# Mutating an antibody Fv against a *Conexibacter* plasmid stabilization protein

The surface this antibody covers on the plasmid stabilization system protein from *Conexibacter* combines largely hydrophobic strand residues with neighbouring loops, one of them rich in arginine.

Target sequence: MPEIRVAAAAAEDLRELILTHELPPDTPQRVAGRLSPLRRFPKLGPALDGRWAGTRYVLGPWSWLVIVYEYDASADVVTVLTMRDARRVDAPTSS

Starting Fv: VH: EVQLVESGGGLVQPGRSLTLSCGASGFTFSSYHMHWVRQAPGKGLEWVSGISSSGSRTGYADSVKGRFIISRDNAKNSLYLHMRSLTAEDTALYYCAKALPTGGGSDFDFDYWGQGTLVTVSS VL: QSVLTQPPSVSAAPGQKVAISCSGSTSKGELVAVSWYQQFPGTAPKLLLYDDDERPSGIPDRFSGSKSGTSATLGITGLQTGDEAVYFCSTPVPLKSQLLFGGGTKLTVL

Folding the sequences together gives this model.
Amino acid sequence: MPEIRVAAAAAEDLRELILTHELPPDTPQRVAGRLSPLRRFPKLGPALDGRWAGTRYVLGPWSWLVIVYEYDASADVVTVLTMRDARRVDAPTSS
Amino acid sequence: EVQLVESGGGLVQPGRSLTLSCGASGFTFSSYHMHWVRQAPGKGLEWVSGISSSGSRTGYADSVKGRFIISRDNAKNSLYLHMRSLTAEDTALYYCAKALPTGGGSDFDFDYWGQGTLVTVSS
Amino acid sequence: QSVLTQPPSVSAAPGQKVAISCSGSTSKGELVAVSWYQQFPGTAPKLLLYDDDERPSGIPDRFSGSKSGTSATLGITGLQTGDEAVYFCSTPVPLKSQLLFGGGTKLTVL
Repeated sequence: MPEIRVAAAAAEDLRELILTHELPPDTPQRVAGRLSPLRRFPKLGPALDGRWAGTRYVLGPWSWLVIVYEYDASADVVTVLTMRDARRVDAPTSS
Repeated sequence: EVQLVESGGGLVQPGRSLTLSCGASGFTFSSYHMHWVRQAPGKGLEWVSGISSSGSRTGYADSVKGRFIISRDNAKNSLYLHMRSLTAEDTALYYCAKALPTGGGSDFDFDYWGQGTLVTVSS
Repeated sequence: QSVLTQPPSVSAAPGQKVAISCSGSTSKGELVAVSWYQQFPGTAPKLLLYDDDERPSGIPDRFSGSKSGTSATLGITGLQTGDEAVYFCSTPVPLKSQLLFGGGTKLTVL
């Protein structure tokens, strides 16, 4: 079973979303629940392209919450890279 | 009462440029993301471009990227679309649209639209 | 490239109900925060629903939304002749700062 890791940037993103969206205190547990299928199916999330090539996403406890991750098959590790509100124009895009 | 009034449309030759304007009133313009959506005659809706409330972030449909530039002047309550290298596929009615309040919904949900300004690209 | 697919037309009699579907063409992606717009001939679109099933103020509750995975549905009950219009779905494109519209569904009330 793959190990699931959460990058520091993703943890910070979630902390900011909890504050800005006034999310419930159990939001981290709900997010963990949405990640758990990746322990059996690490390629479950659709692949992203462009600047996000090599990554995948799943939706969080709310359909506006996008959780971006990568899967390293050689190490059998899923790494959560960032969490974003997909409804925002200011979702990260590198020019 | 929210009002959005588009202007600047008209008949232009292919390869030429045109700038559309949208004057806004009845709300705090600088607090809202703004968008352009177009509709070719007898066709569906196509999102064209969006700009954040401060103007610091923009987005473009792939069909217009590199040719169109969205901008805003918050002091004048105005939204602009600068269109270059126009082709027949750009012929459409262009709507100015206001997003819902930030945090209340999506930056891509449009509660108020103007009447549109028609751009016709033809020889 | 992602496409939102809607049936080109649907019809029903006054007082009946209809459902209008909106489907993503990507293989596994869930739709993000689907919205619905109503457009009468010669007028700008009007927002009917956002965030899958939220109604803006002034939209009657006979308009409803649901979403299941890659598909979303606009439901209209108690059909009126004044509901005859074109209906569009839309979804943000994740991480691209873009919006995608469906092709539109013409509702005829007979």

All structures and effects described here are computational predictions, with no laboratory measurement behind them. H: and L: mark the antibody's heavy and light chains, target residues carry no prefix, and numbering is sequential along each chain.

Initially, CDR-H3 lies against Arg87, Arg88 and Val89, while L:Leu95 rests on Leu48, Trp52 and Arg84. Each mutant is built from and compared with the working design, the best so far.

## H:His33→Phe, H:Ser53→Ala, L:Gln98→Arg

This combination is predicted to be roughly neutral and is not kept. H:Phe33 packs against Val89, which histidine only grazed, while the other two positions lack stable contacts before and after. Elsewhere, CDR-L3 gains packing, but H:Ser106 loses its hydrogen bond to Arg87.

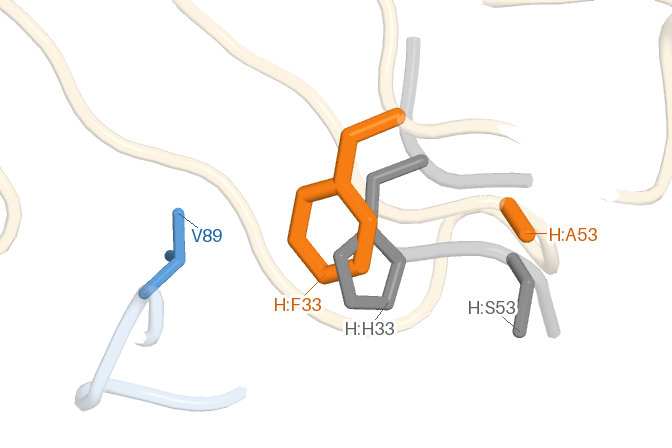
H:His33→Phe and H:Ser53→Ala with Val89, showing old side chains in gray, new ones in orange and target residues in blue. In every panel, a dashed line is a polar contact in that particular model; the text follows the consensus of the predictions, so the two can differ.

## H:Ser106→Thr, L:Leu95→Arg, L:Lys96→Arg

Predicted affinity decreases sharply with these mutations. The mutant cannot be placed reliably, so only the former contacts offer clues. Arginine may be ill suited to the largely hydrophobic site of L:Leu95, and replacing L:Lys96 may disturb its salt bridge to Asp49.

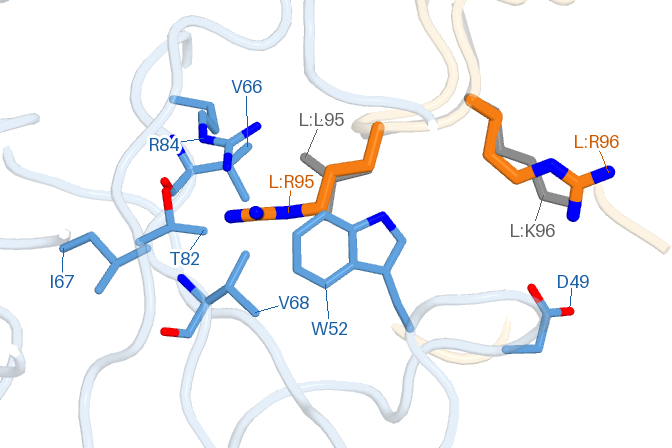
L:Leu95→Arg and L:Lys96→Arg, overlaid on the working design's pose, with Asp49, Trp52 and Arg84.

## H:Ser106→Phe, L:Pro94→Arg, L:Ser97→Gly

These changes are expected to reduce affinity greatly, and they leave the binding geometry uncertain. Phenylalanine lacks the hydroxyl that bonded to Arg87's backbone. Losing proline near Tyr57 and Val66 while adding glycine near Val89 may also loosen CDR-L3.

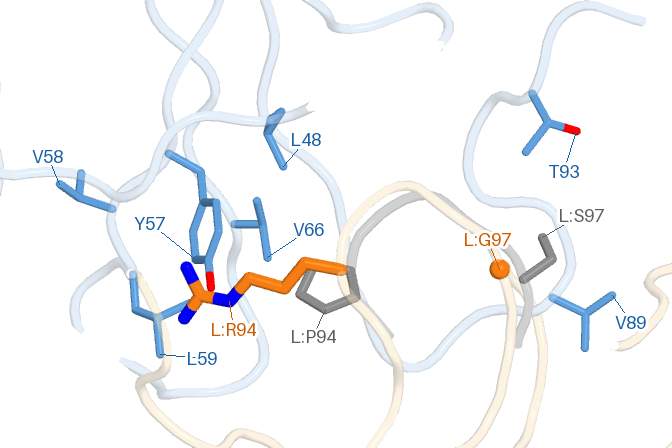
L:Pro94→Arg and L:Ser97→Gly, overlaid on the working design's pose, with Tyr57, Val66 and Val89.

## H:Phe108→Leu, L:Glu30→Lys, L:Pro92→Gly

The mutant is predicted to be strongly deleterious, and no dependable complex emerges. L:Glu30 formed a salt bridge with Arg34, which lysine might repel. Removing the H:Phe108 ring from Val89, or the rigid proline beside Ala86, could also contribute.

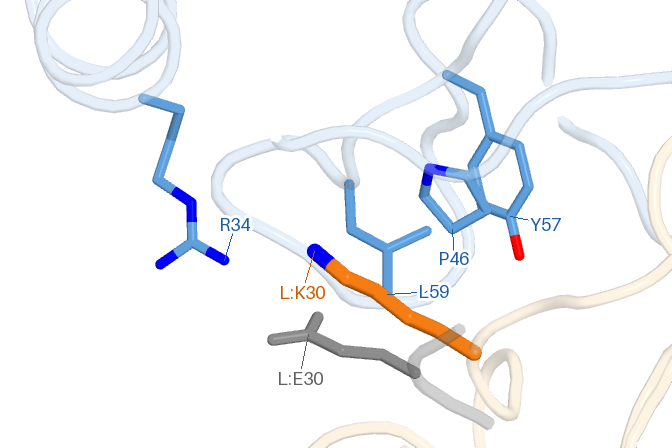
L:Glu30→Lys with Arg34, Pro46, Tyr57 and Leu59.

## H:Ser106→Thr, L:Glu30→Met, L:Pro92→Ala

Together these mutations are expected to reduce affinity. Methionine cannot keep the Arg34 salt bridge, threonine adds a branch beside Arg87, and alanine relaxes the backbone near Ala86. With the new contacts uncertain, none can be singled out.

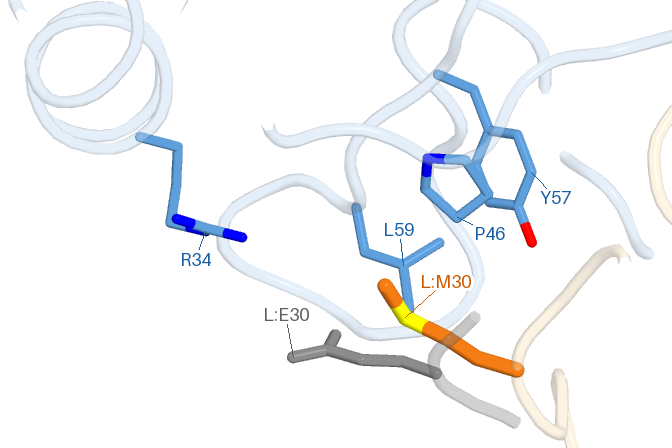
L:Glu30→Met with Arg34, Pro46, Tyr57 and Leu59.

## H:Ser53→Gly, H:Gly105→Lys

A large decrease in predicted affinity follows this pair. H:Gly105 hydrogen-bonded to Arg88 through its backbone, whereas H:Ser53 had no lasting contact. The mutant has no trustworthy structure, so the cause remains open.

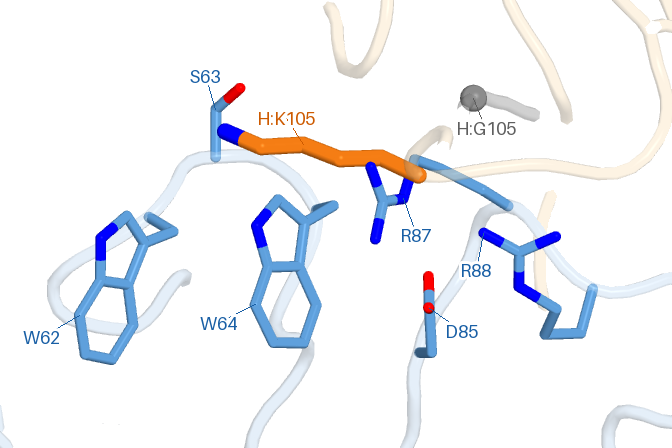
H:Gly105→Lys, overlaid on the working design's pose, with Asp85, Arg87 and Arg88.

## L:Glu30→Gln, L:Leu95→Phe

This pair is predicted to be deleterious, and its placement on the target is unresolved. Glutamine removes the charge facing Arg34, and phenylalanine may fit less well than leucine against Leu48 and Trp52. The starting Fv remains the working design.

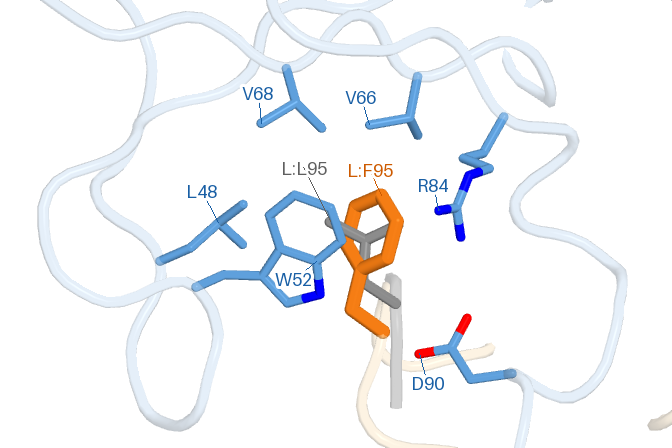
L:Leu95→Phe with Leu48, Trp52 and Arg84.

## H:Arg57→Lys, H:Gly105→Lys

Predicted affinity increases, and both mutations enter the working design. H:Lys57 packs against Val89 and Asp90, which arginine merely brushed. H:Lys105 gives up glycine's hydrogen bond to Arg88 and only skims the target, while L:Val32 gains packing against Ala86.

H:Lys57 seems the likelier contributor, since H:Gly105→Lys also appears in an unfavorable mutant, but neither is tested alone.

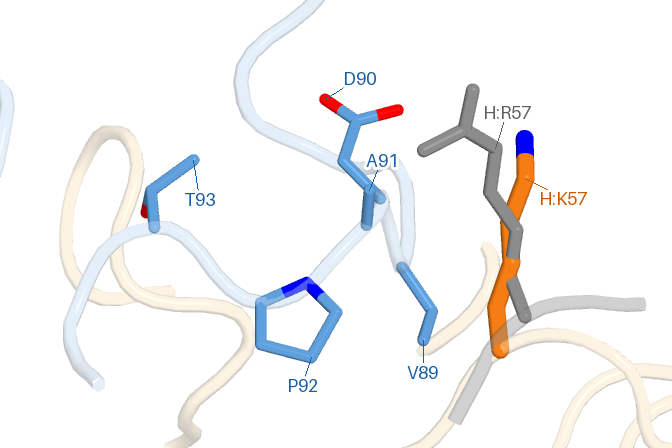
H:Arg57→Lys with the target loop from Val89 to Thr93.

## L:Lys28→Leu, L:Glu30→Phe

The two mutations are expected to enhance affinity and are carried forward. Glutamate paired with Arg34 and lay against Leu59. L:Phe30 forgoes the salt bridge but covers Pro46, Tyr57 and Leu59, and its backbone hydrogen-bonds to Tyr57. Burying this nonpolar patch plausibly outweighs the lost charge pair. L:Leu28, like the lysine before it, makes only glancing contact.

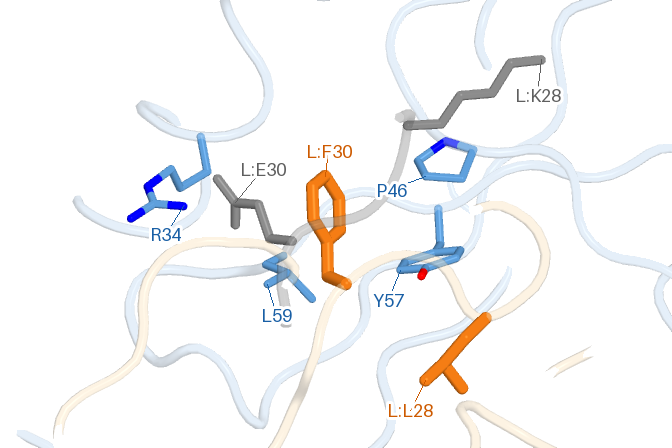
L:Glu30→Phe and L:Lys28→Leu with Arg34, Pro46, Tyr57 and Leu59.

## H:His33→Phe, L:Phe30→Glu

Here predicted affinity decreases steeply. The restored glutamate retains packing against Leu59 but loses Pro46 and Tyr57, whereas either residue at H:33 packs against Val89. Because H:His33→Phe was part of a neutral mutant earlier, losing the L:30 ring is the probable cause.

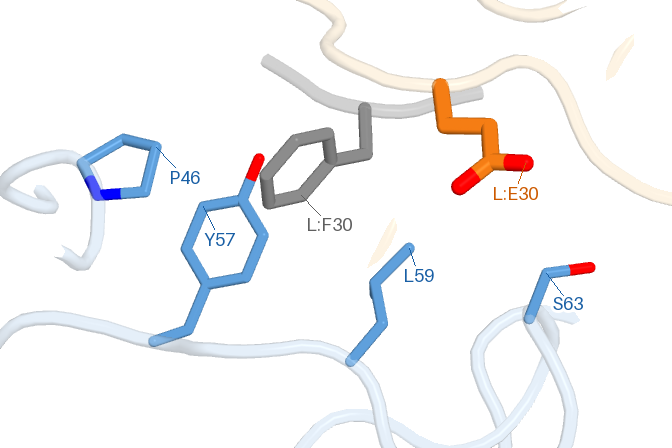
L:Phe30→Glu with Pro46, Tyr57 and Leu59.

## L:Gly29→Leu, L:Leu31→His

These substitutions are predicted to be highly deleterious. The original residues only grazed Tyr57 and Ser63, respectively, and the mutant has no reliable placement, so contacts do not explain the loss.

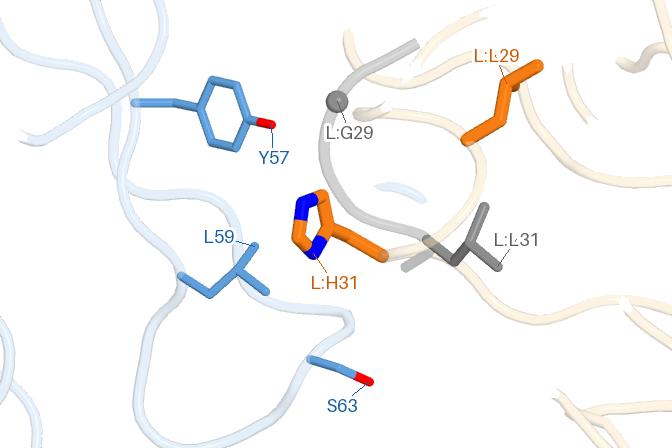
L:Gly29→Leu and L:Leu31→His with Tyr57, Leu59 and Ser63.

## L:Gly29→Lys, L:Leu95→Lys

Introducing both lysines is expected to reduce affinity severely. In the working design, L:Leu95 nestles among Leu48, Trp52, Val66, Val68 and Arg84. Although the new geometry is uncertain, burying a positive charge there is probably costly, consistent with the earlier arginine mutant.

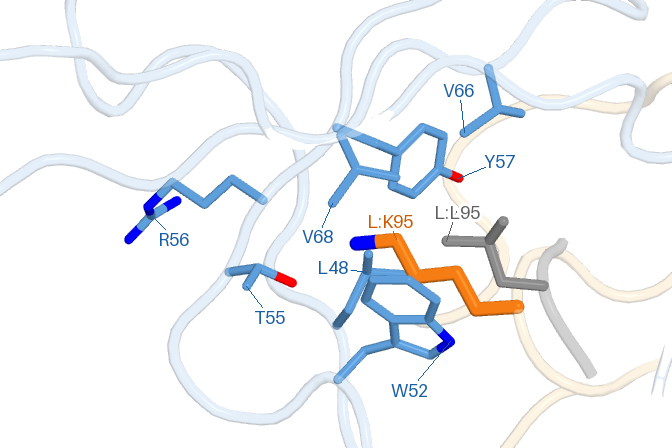
L:Leu95→Lys, overlaid on the working design's pose, with Leu48, Trp52, Val66 and Val68.

## L:Leu28→Ile, L:Gly29→Tyr, L:Val32→Ala

This set is predicted to be beneficial and joins the working design. Where glycine hardly reached the target, L:Tyr29 packs against Pro46 and hydrogen-bonds to Leu44's backbone. L:Phe30 also extends onto Leu44, Gly45 and Val58, while L:Ile28 stays peripheral.

In exchange, L:Ala32 loses valine's packing against Ala86 and its backbone bonds to Ser63 and Trp64, and CDR-H2 loses hydrogen bonds to Thr93. Broader aromatic coverage may more than compensate, although the three effects cannot be separated.

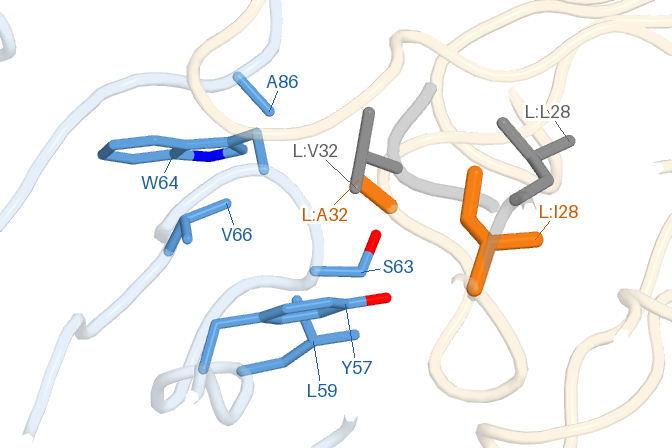
L:Val32→Ala and L:Leu28→Ile with Tyr57, Ser63, Trp64 and Ala86.

## H:Asp107→Tyr, L:Tyr29→Gly

With this pair, predicted affinity decreases. H:Tyr107 keeps the backbone bond to Arg87 and packing against Val89, but loses aspartate's salt bridge to Arg88 and hydrogen bond to Val89's backbone. L:Gly29 surrenders the Leu44 bond and most contact with Pro46. Either loss could account for the decline.

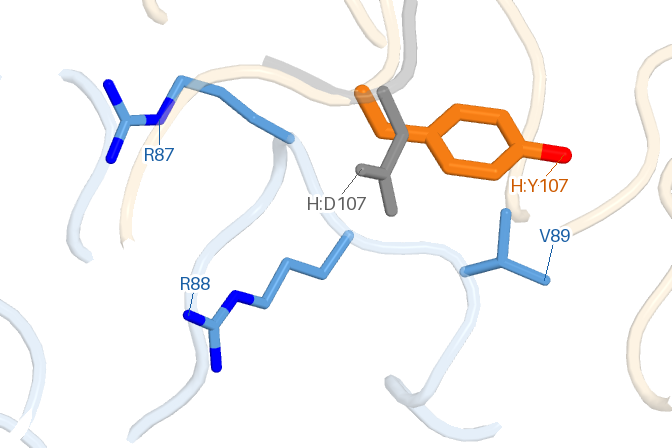
H:Asp107→Tyr with Arg87, Arg88 and Val89.

## H:Ser56→Arg, L:Phe30→Trp

Predicted affinity is essentially unchanged, and neither mutation is retained. H:Arg56 makes backbone hydrogen bonds to Thr93, where serine only brushed Pro92. L:Trp30 covers most of phenylalanine's patch, trading packing against Gly45 and Val58 for a hydrogen bond to Leu44's backbone. The site appears to accept either ring.

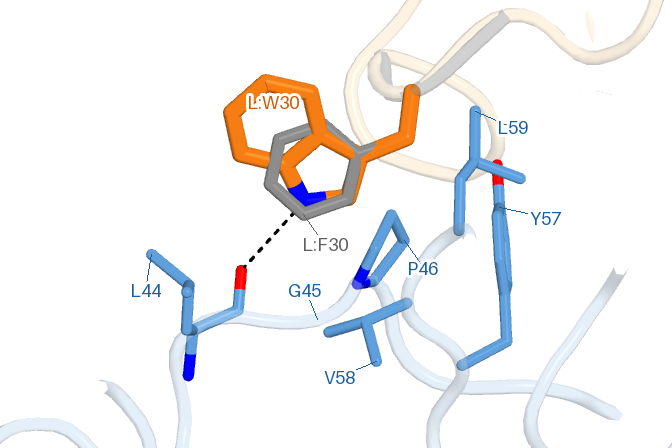
L:Phe30→Trp with Leu44, Pro46, Tyr57 and Leu59.

## The final design and what the target favors

The best design carries H:Arg57→Lys, H:Gly105→Lys, L:Lys28→Ile, L:Gly29→Tyr, L:Glu30→Phe and L:Val32→Ala. Its predicted affinity is far above that of the starting Fv, and its interface is modelled with confidence.

Final Fv: VH: EVQLVESGGGLVQPGRSLTLSCGASGFTFSSYHMHWVRQAPGKGLEWVSGISSSGSKTGYADSVKGRFIISRDNAKNSLYLHMRSLTAEDTALYYCAKALPTGGKSDFDFDYWGQGTLVTVSS VL: QSVLTQPPSVSAAPGQKVAISCSGSTSIYFLAAVSWYQQFPGTAPKLLLYDDDERPSGIPDRFSGSKSGTSATLGITGLQTGDEAVYFCSTPVPLKSQLLFGGGTKLTVL

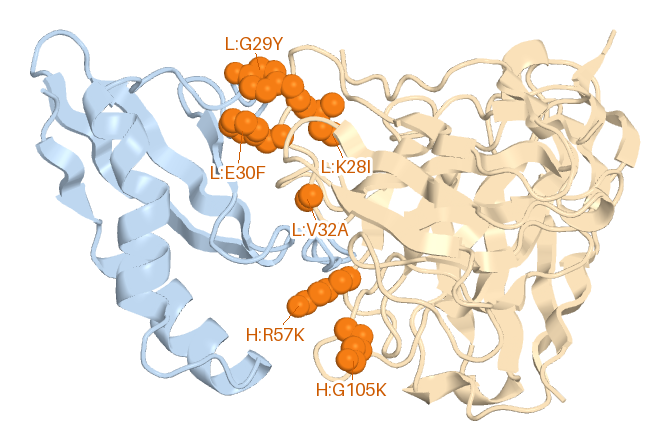
The final complex, with the target pale blue, the antibody pale orange and mutated side chains as orange spheres.

The predictions favor an aromatic CDR-L1, with phenylalanine or tryptophan at L:30 over Pro46, Tyr57 and Leu59, and tyrosine at L:29 reaching Leu44. They also favor leucine at L:95 against Leu48, Trp52 and Val68. Complementary charges complete the site: H:Asp107 pairs with Arg88, L:Asp51 with Arg87, and L:Lys96 with Asp49. H:His33, H:Lys57 and H:Phe108 supply packing around Val89.

Because every mutant combines several changes, the cautions are inferences. The predictions argue against positive charge or a bulky ring at L:95, a nonaromatic residue at L:30, loss of the acid at H:107, and replacement of L:Pro92 or L:Pro94, which may hold CDR-L3 in shape.